# Minibinder design against Xenopus Cerberus

The target is the CTCK domain of Cerberus from Xenopus laevis.

Target sequence: CKTLPFTQNIVHENCDRMVIQNNLCFGKCISLHVPNQQDRRNTCSHCLPSKFTLNHLTLNCTGSKNVVKVVMMVEECTCEAHKSN

Starting binder sequence: DRKMLERFLEMLDKAAKEFEKIRNSKSKKAKKAKKRLKKIALRILRIVRKKKFPKKLKRLAEIAEFHAKQLANALGVDVD

Predicted starting complex, target first:
Amino acid sequence: CKTLPFTQNIVHENCDRMVIQNNLCFGKCISLHVPNQQDRRNTCSHCLPSKFTLNHLTLNCTGSKNVVKVVMMVEECTCEAHKSN
Amino acid sequence: DRKMLERFLEMLDKAAKEFEKIRNSKSKKAKKAKKRLKKIALRILRIVRKKKFPKKLKRLAEIAEFHAKQLANALGVDVD
Repeated sequence: CKTLPFTQNIVHENCDRMVIQNNLCFGKCISLHVPNQQDRRNTCSHCLPSKFTLNHLTLNCTGSKNVVKVVMMVEECTCEAHKSN
Repeated sequence: DRKMLERFLEMLDKAAKEFEKIRNSKSKKAKKAKKRLKKIALRILRIVRKKKFPKKLKRLAEIAEFHAKQLANALGVDVD
């Protein structure tokens, strides 16, 4: 499980395009917390953001309007254990 | 629905691994591959956003949506 940097375009009709740097999460997660675990329904791991910020981006738009978009800026990814009912 | 979401997550992980290998390539082959990966991400995202899932699968659907959205964003499509 790891990050992958990419360039993200933030677009809104009639607004200036904004370019930011972000990360995505990818990679297999292997559960190691119980050797020989047989109840696979109760232990699921997914590669998800472990550290992120919410960036409030203000786009400059025609007609003196400002549009605010909230973007999750992923900083770190880790395997998150998730109970599957 | 659960099998579908699990398949989507596998497809998205495989697509992200492929993108990692070709992200900085300017070749015709890489450009064609990036277009294919974009279509995969957008198709999965559309399905997950449109389909109504039972409560027990809502978290899995959110995870699939997140990965599809981030991959689409990485491939140059604003899907927020």

All structures and outcomes described here are computed predictions, unverified by experiment.

## Trial 1: Arg23 to Tyr, Asn73 to Ser

Predicted binding is reduced relative to the starting design, the first reference. In a binder loop, Tyr23 trades arginine's contacts with target Leu4 and Pro5 for target Phe6 and Thr7. On helix 3, the shorter Ser73 scarcely reaches target Phe6 and Gln8. Either mutation could be responsible.

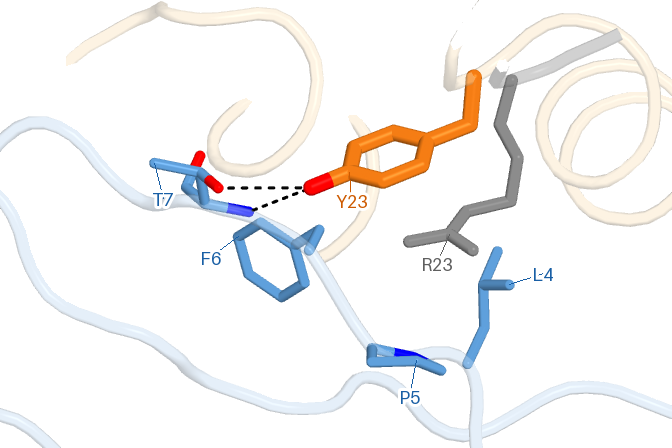
Arg23 to Tyr near target Leu4, Pro5, Phe6 and Thr7, with the old side chain gray, the new orange and the target blue. Only one of the repeated predictions is pictured each time, with dashes for its possible hydrogen bonds; the text counts only contacts that most of the models share.

## Trial 2: Ile63 to Thr, His67 to Arg, Ala74 to Val

This set ranks far worse. In the reference's helix 3, Ile63 rests on target His46 and Leu48, His67 hydrogen-bonds to the target backbone at Cys25 and Cys47, and Ala74 meets target Phe6. The mutant cannot be placed reliably, so its contacts are unknown.

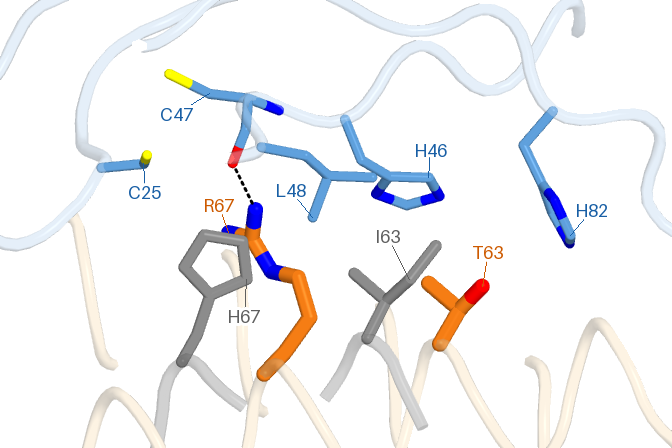
His67 to Arg and Ile63 to Thr near target Cys25, His46, Cys47 and Leu48.

## Trial 3: Leu9 to Gln, Asp13 to Glu, Arg59 to Thr

Predicted binding is essentially unchanged, and the reference stays. On helix 1, Gln9 gains contact with target His46, and the longer Glu13 shifts a backbone hydrogen bond from target Gly27 to Lys28. Thr59 loses arginine's salt bridge to target Glu80. Gains and losses may cancel.

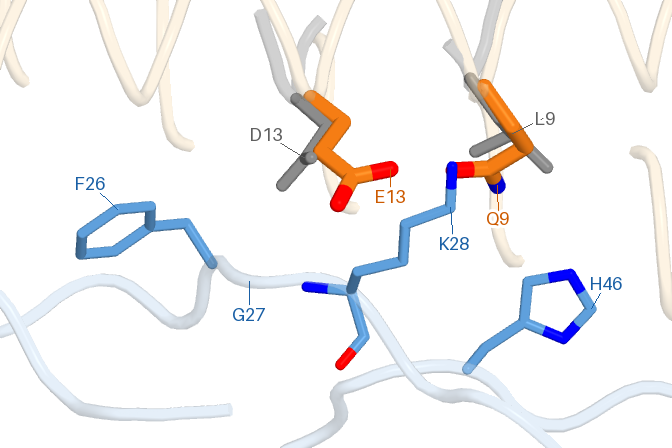
Asp13 to Glu and Leu9 to Gln near target Gly27, Lys28 and His46.

## Trial 4: Leu9 to Gln, Lys17 to Trp, Glu20 to Tyr

The predicted effect is slightly negative. Gln9 reaches target Leu32 and His46, but the new helix 1 aromatics only retain existing partners, target Phe26 for both and Leu4 for Tyr20. Losing Glu20's salt bridge to target Lys2 may contribute.

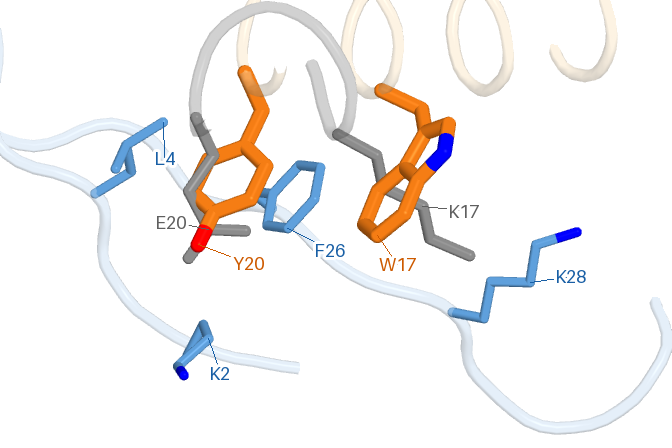
Glu20 to Tyr and Lys17 to Trp near target Lys2, Leu4 and Phe26.

## Trial 5: Gln70 to Trp, Ala74 to Met

The pair is computed to be strongly unfavorable. It replaces Gln70, which hydrogen-bonds to the backbone of target Asn23, and enlarges the residue facing target Phe6. No dependable bound structure emerges, so crowding along helix 3 is only a guess.

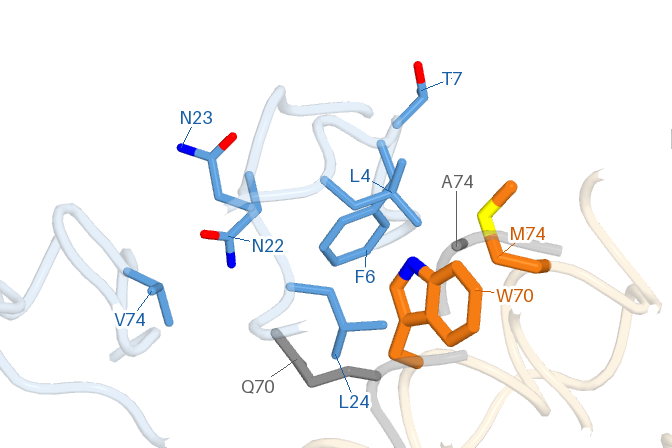
Gln70 to Trp and Ala74 to Met near target Phe6, Asn23 and Leu24.

## Trial 6: Arg23 to Gln, Lys56 to Ser, Asn73 to His

Predicted binding is slightly improved, and all three mutations enter the reference. His73 still lies against target Phe6 and Gln8 and adds a hydrogen bond to the latter, a possible source of the gain. Gln23 keeps the backbone bond to target Pro5 with less packing. Position 56 has no lasting contact either way.

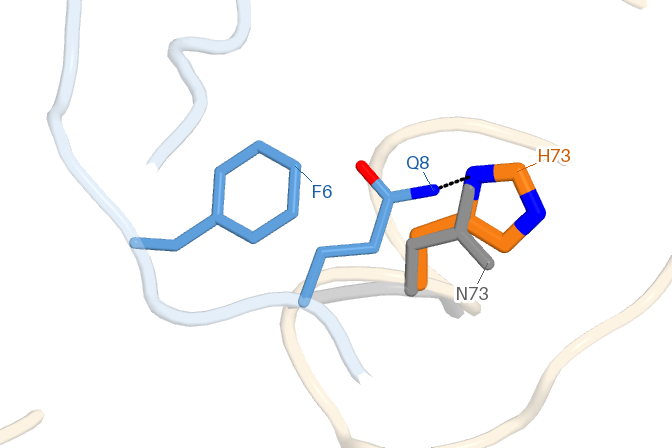
Asn73 to His beside target Phe6 and Gln8.

## Trial 7: Phe66 to Trp, His67 to Met, Gly76 to His

These mutations are predicted to be harmful together. Met67 cannot replace histidine's hydrogen bonds and disengages from the target. Trp66 keeps target Pro49 while swapping Leu48 for Cys25, and loop residue His76 bonds to target Thr7, but binder Gln23, Gln70 and Asp78 lose their bonds to the target backbone.

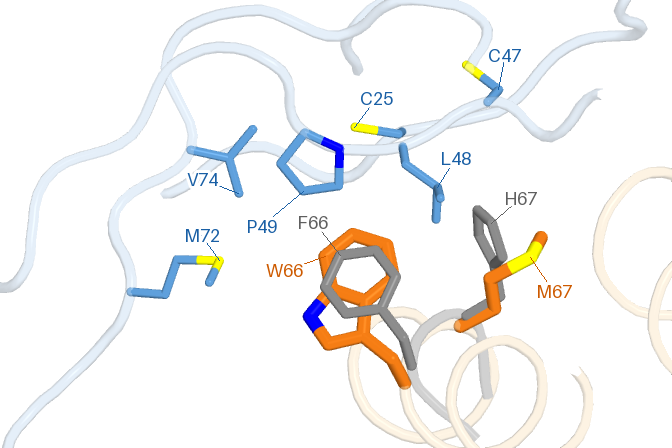
Phe66 to Trp and His67 to Met near target Cys25, Cys47 and Pro49.

## Trial 8: Asp13 to Leu, His67 to Phe, Gln70 to Tyr

Predicted binding is greatly reduced, with no trustworthy placement of the binder. All three original side chains hydrogen-bond to the target backbone. Leucine and phenylalanine side chains cannot, which may leave polar target groups without partners.

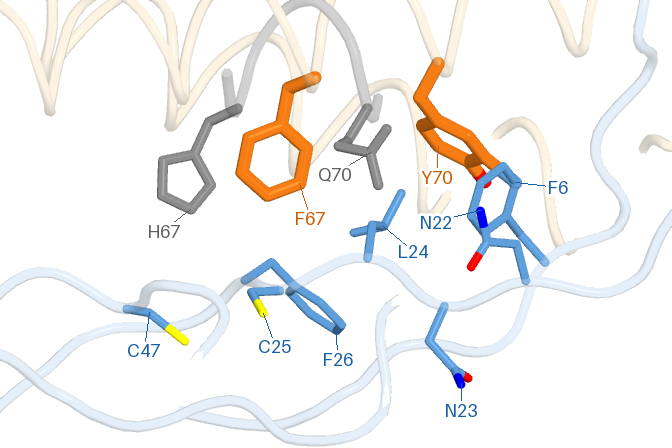
His67 to Phe and Gln70 to Tyr near target Asn23, Cys25 and Cys47.

## Trial 9: Lys17 to Asp, His73 to Ser

The design ranks worse. The short Asp17 only grazes target Phe26, where lysine's long carbon chain packs. Ser73 remains against target Phe6 and Gln8 but loses histidine's hydrogen bond. Reduced reach could matter at either site.

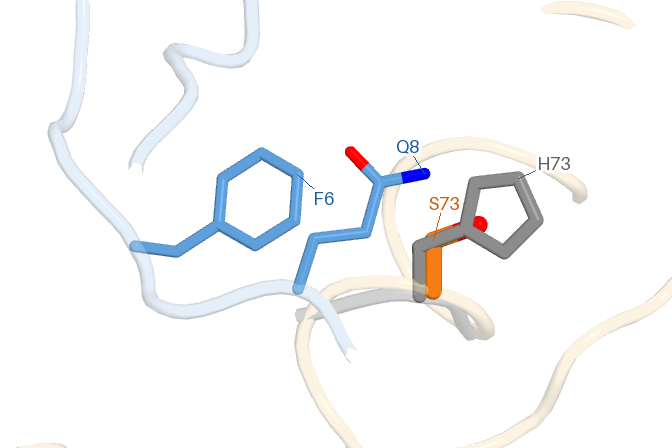
His73 to Ser beside target Phe6 and Gln8.

## Trial 10: Gln23 to Ile, Leu71 to Ile, Ala74 to Trp

The predicted effect is negative. Trp74 spreads from target Phe6 onto Leu4, Leu24 and Phe26, yet binder Asp13 and Lys17 lose their contacts, suggesting that its bulk displaces helix 1. Ile23 forfeits the bond to target Pro5, and Ile71 loses a marginal contact with target Leu24.

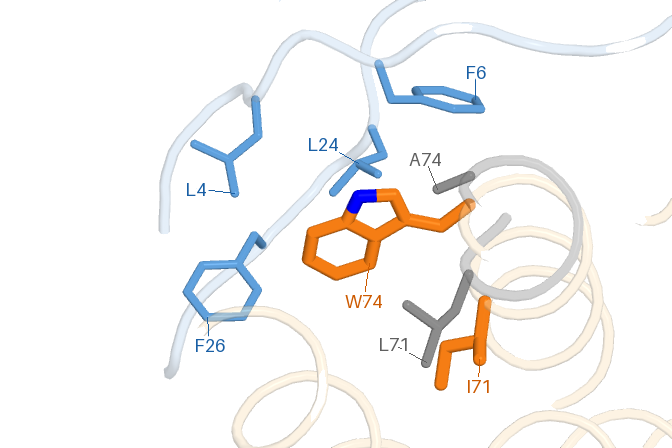
Ala74 to Trp and Leu71 to Ile near target Leu4, Phe6, Leu24 and Phe26.

## Trial 11: Lys17 to Glu, Phe19 to Leu

The pair is computed to be favorable and is carried forward. Glu17 still meets target Phe26 and Leu19 still meets target Leu4, which binder Gln23 now also touches. The smaller leucine might allow a closer fit, but such similar contacts explain little.

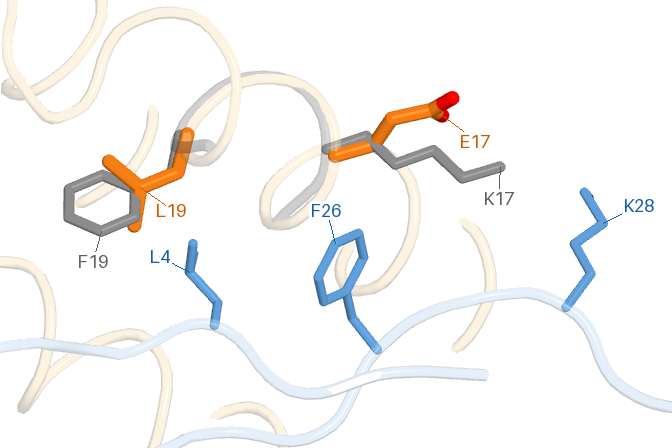
Lys17 to Glu and Phe19 to Leu near target Leu4, Phe26 and Lys28.

## Trial 12: Leu19 to Phe, His73 to Arg, Asp78 to Asn

The set is predicted to be harmless but is not kept. Phe19 covers target Leu4 as leucine does, and Arg73 lies on target Phe6 and Gln8 without histidine's hydrogen bond. Loop residue Asn78 retains the backbone bond to target Val11 but not the packing.

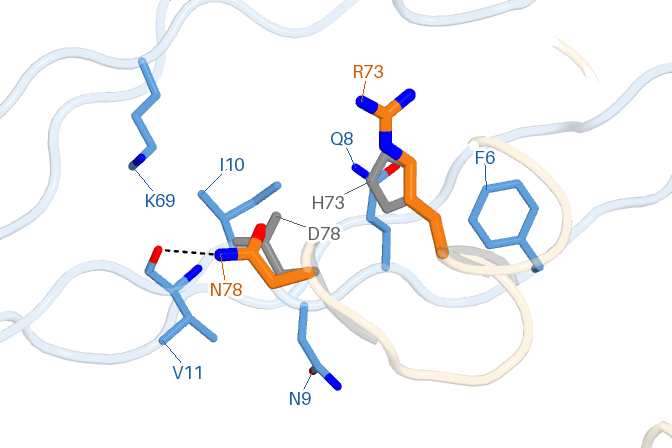
His73 to Arg and Asp78 to Asn near target Phe6, Gln8 and Val11.

## Trial 13: Ala16 to Phe, Ile63 to Val, His67 to Met

Predicted binding is reduced. Phe16 extends from target Phe26 to Leu24, and Val63 preserves isoleucine's contacts. Met67 again loses hold of the target backbone, making it a recurring suspect, although binder Asp13 also lets go of target Gly27.

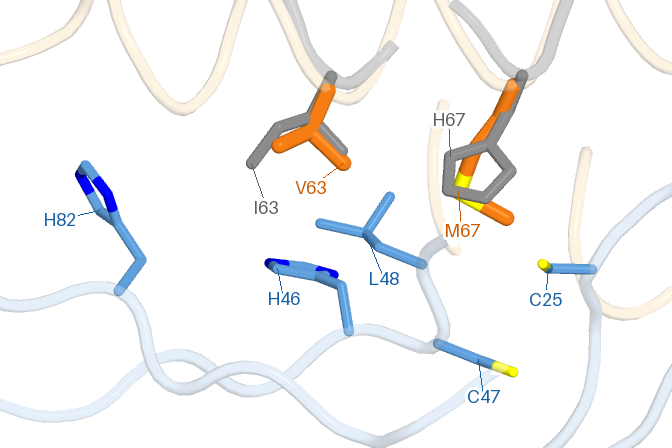
Ile63 to Val and His67 to Met near target Cys25, His46, Cys47 and Leu48.

## Trial 14: Glu10 to Asp, Leu19 to Phe, His73 to Tyr

This design ranks about level with the reference, which stays. Asp10 conserves helix 1's salt bridge to target Lys28, and Phe19 keeps target Leu4. Tyr73 packs against target Phe6 and Gln8 without histidine's hydrogen bond, suggesting that the bond is dispensable.

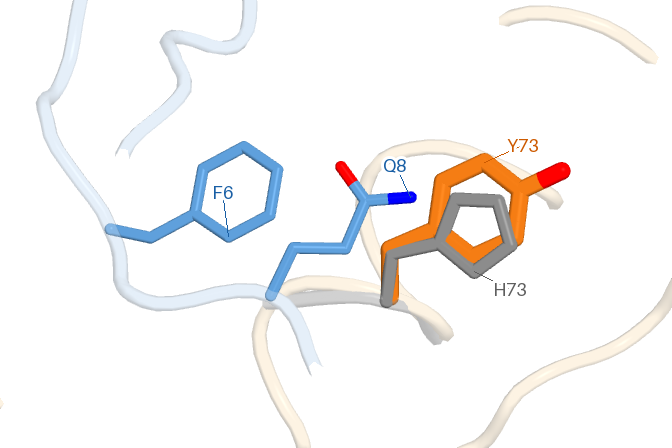
His73 to Tyr beside target Phe6 and Gln8.

## Trial 15: Lys14 to Asp, His67 to Lys

The computed effect is slightly unfavorable. Unlike methionine, Lys67 donates hydrogen bonds to the target backbone at Cys25 and Cys47, though it lacks the ring's packing against the former. Position 14 stays off the interface, but an indirect effect is possible.

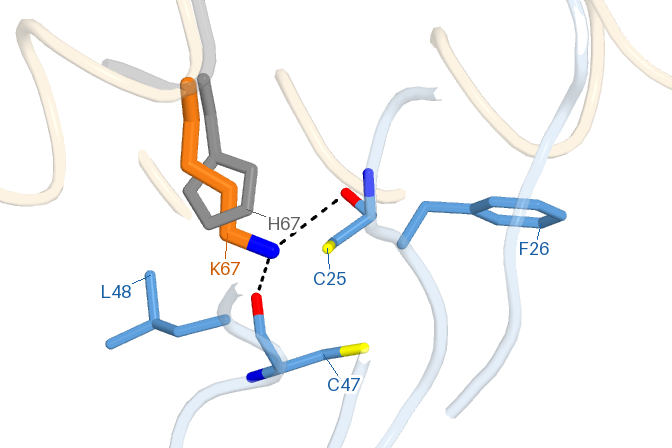
His67 to Lys near target Cys25 and Cys47.

## Trial 16: Glu17 to Lys, Pro54 to Ser, His73 to Arg

Predicted binding is improved, making this the new reference. Lys17 keeps target Phe26, Arg73 keeps target Phe6 and Gln8 while dropping a hydrogen bond, and loop position 54 has no persistent target contact before or after. The contacts do not account for the gain.

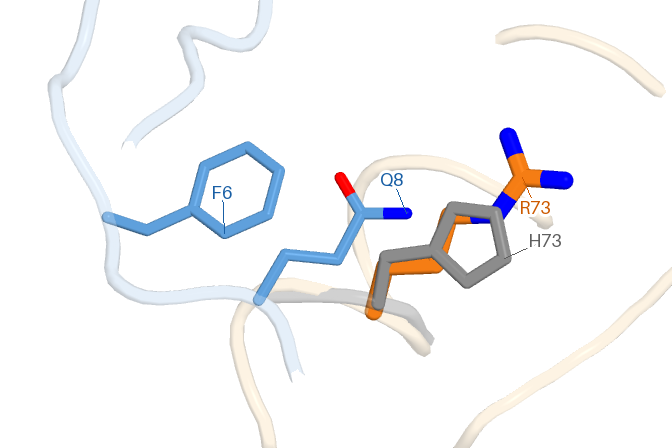
His73 to Arg beside target Phe6 and Gln8.

## Trial 17: Leu9 to Pro, Arg73 to Gln

The pair ranks worse. Pro9, like leucine, only brushes target His46, and Gln73 retains arginine's partners. Elsewhere, binder His67 and Gln70 lose their bonds to target Cys25 and Asn23, respectively. Proline may distort helix 1, but its effect is not isolated.

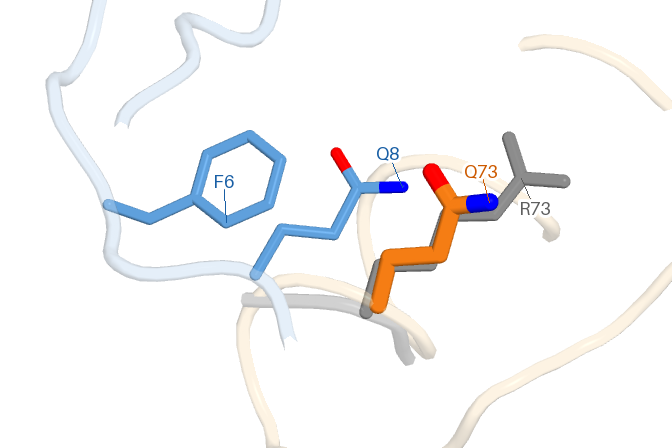
Arg73 to Gln beside target Phe6 and Gln8.

## Trial 18: His67 to Lys, Arg73 to Tyr, Asp78 to Asn

The combination is predicted to be harmful. Lys67 keeps its backbone bonds but sheds the packing against target Cys25, while Asn78 touches target Val11 without bonding to it. Tyr73 retains target Phe6 and Gln8. Small losses may be adding up.

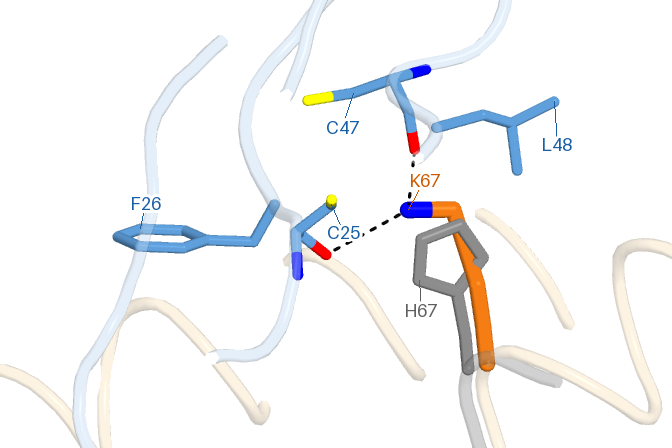
His67 to Lys near target Cys25 and Cys47.

## Trial 19: Leu9 to Ile, Lys17 to Glu, His67 to Lys

Predicted binding is about unchanged, and the reference stands. Ile9 sits more fully against target His46, Glu17 keeps target Phe26, and Lys67 preserves the backbone bonds. The added packing may offset lost contact with target Gly27 and lost packing against target Cys25.

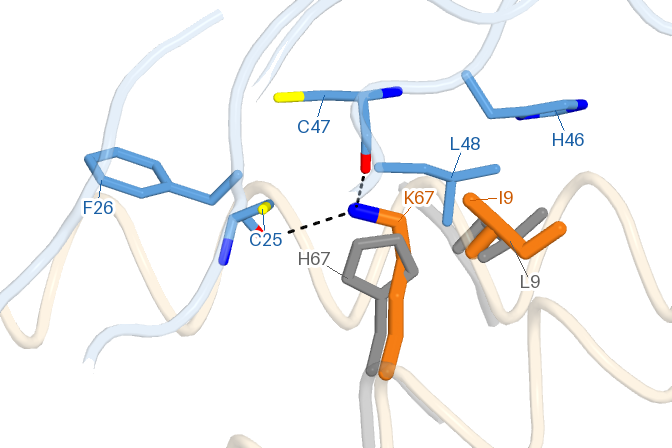
His67 to Lys and Leu9 to Ile near target Cys25, His46 and Cys47.

## Final design: Phe19 to Leu, Arg23 to Gln, Pro54 to Ser, Lys56 to Ser, Asn73 to Arg

The best design is the reference from trial 16. It ranks far better than the start, and its interface is predicted with confidence.

Final binder sequence: DRKMLERFLEMLDKAAKELEKIQNSKSKKAKKAKKRLKKIALRILRIVRKKKFSKSLKRLAEIAEFHAKQLARALGVDVD

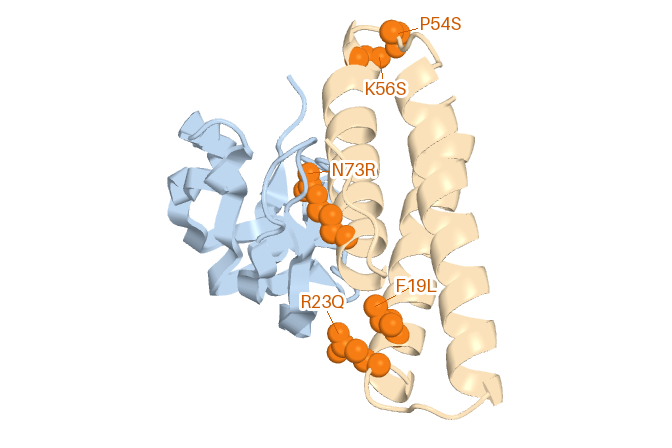
The final complex, with the target pale blue, the binder pale orange and side chains that differ from the start as orange spheres.

## What this target wants from a binder

The predictions favor polar side chains that reach the target's backbone: binder His67 to target Cys25 and Cys47, Gln70 to target Asn23, Asp13 to target Gly27, Gln23 to target Pro5 and Asp78 to target Val11. At position 67, histidine both bonds and packs, while lysine is a partial substitute.

They also favor covering the target's hydrophobic Leu4, Phe6 and Phe26 with small Ala16 and Ala74, nonpolar Leu19, and the long side chains of Lys17, Glu20 and Arg73. Glu20 also pairs with target Lys2, whereas position 17 accepts either charge and may depend more on reach. Binder Ile63 supplies nonpolar packing for target His46 and Leu48, as Phe66 does for target Pro49.

The predictions disfavor designs with nonpolar residues at 67, aromatics at 70, larger residues at 74, serine at 73 or proline within helix 1. Each was tested only alongside other mutations, so these cautions are inferences. Extra packing generally fails to improve predicted binding when hydrogen bonds to the target backbone are lost.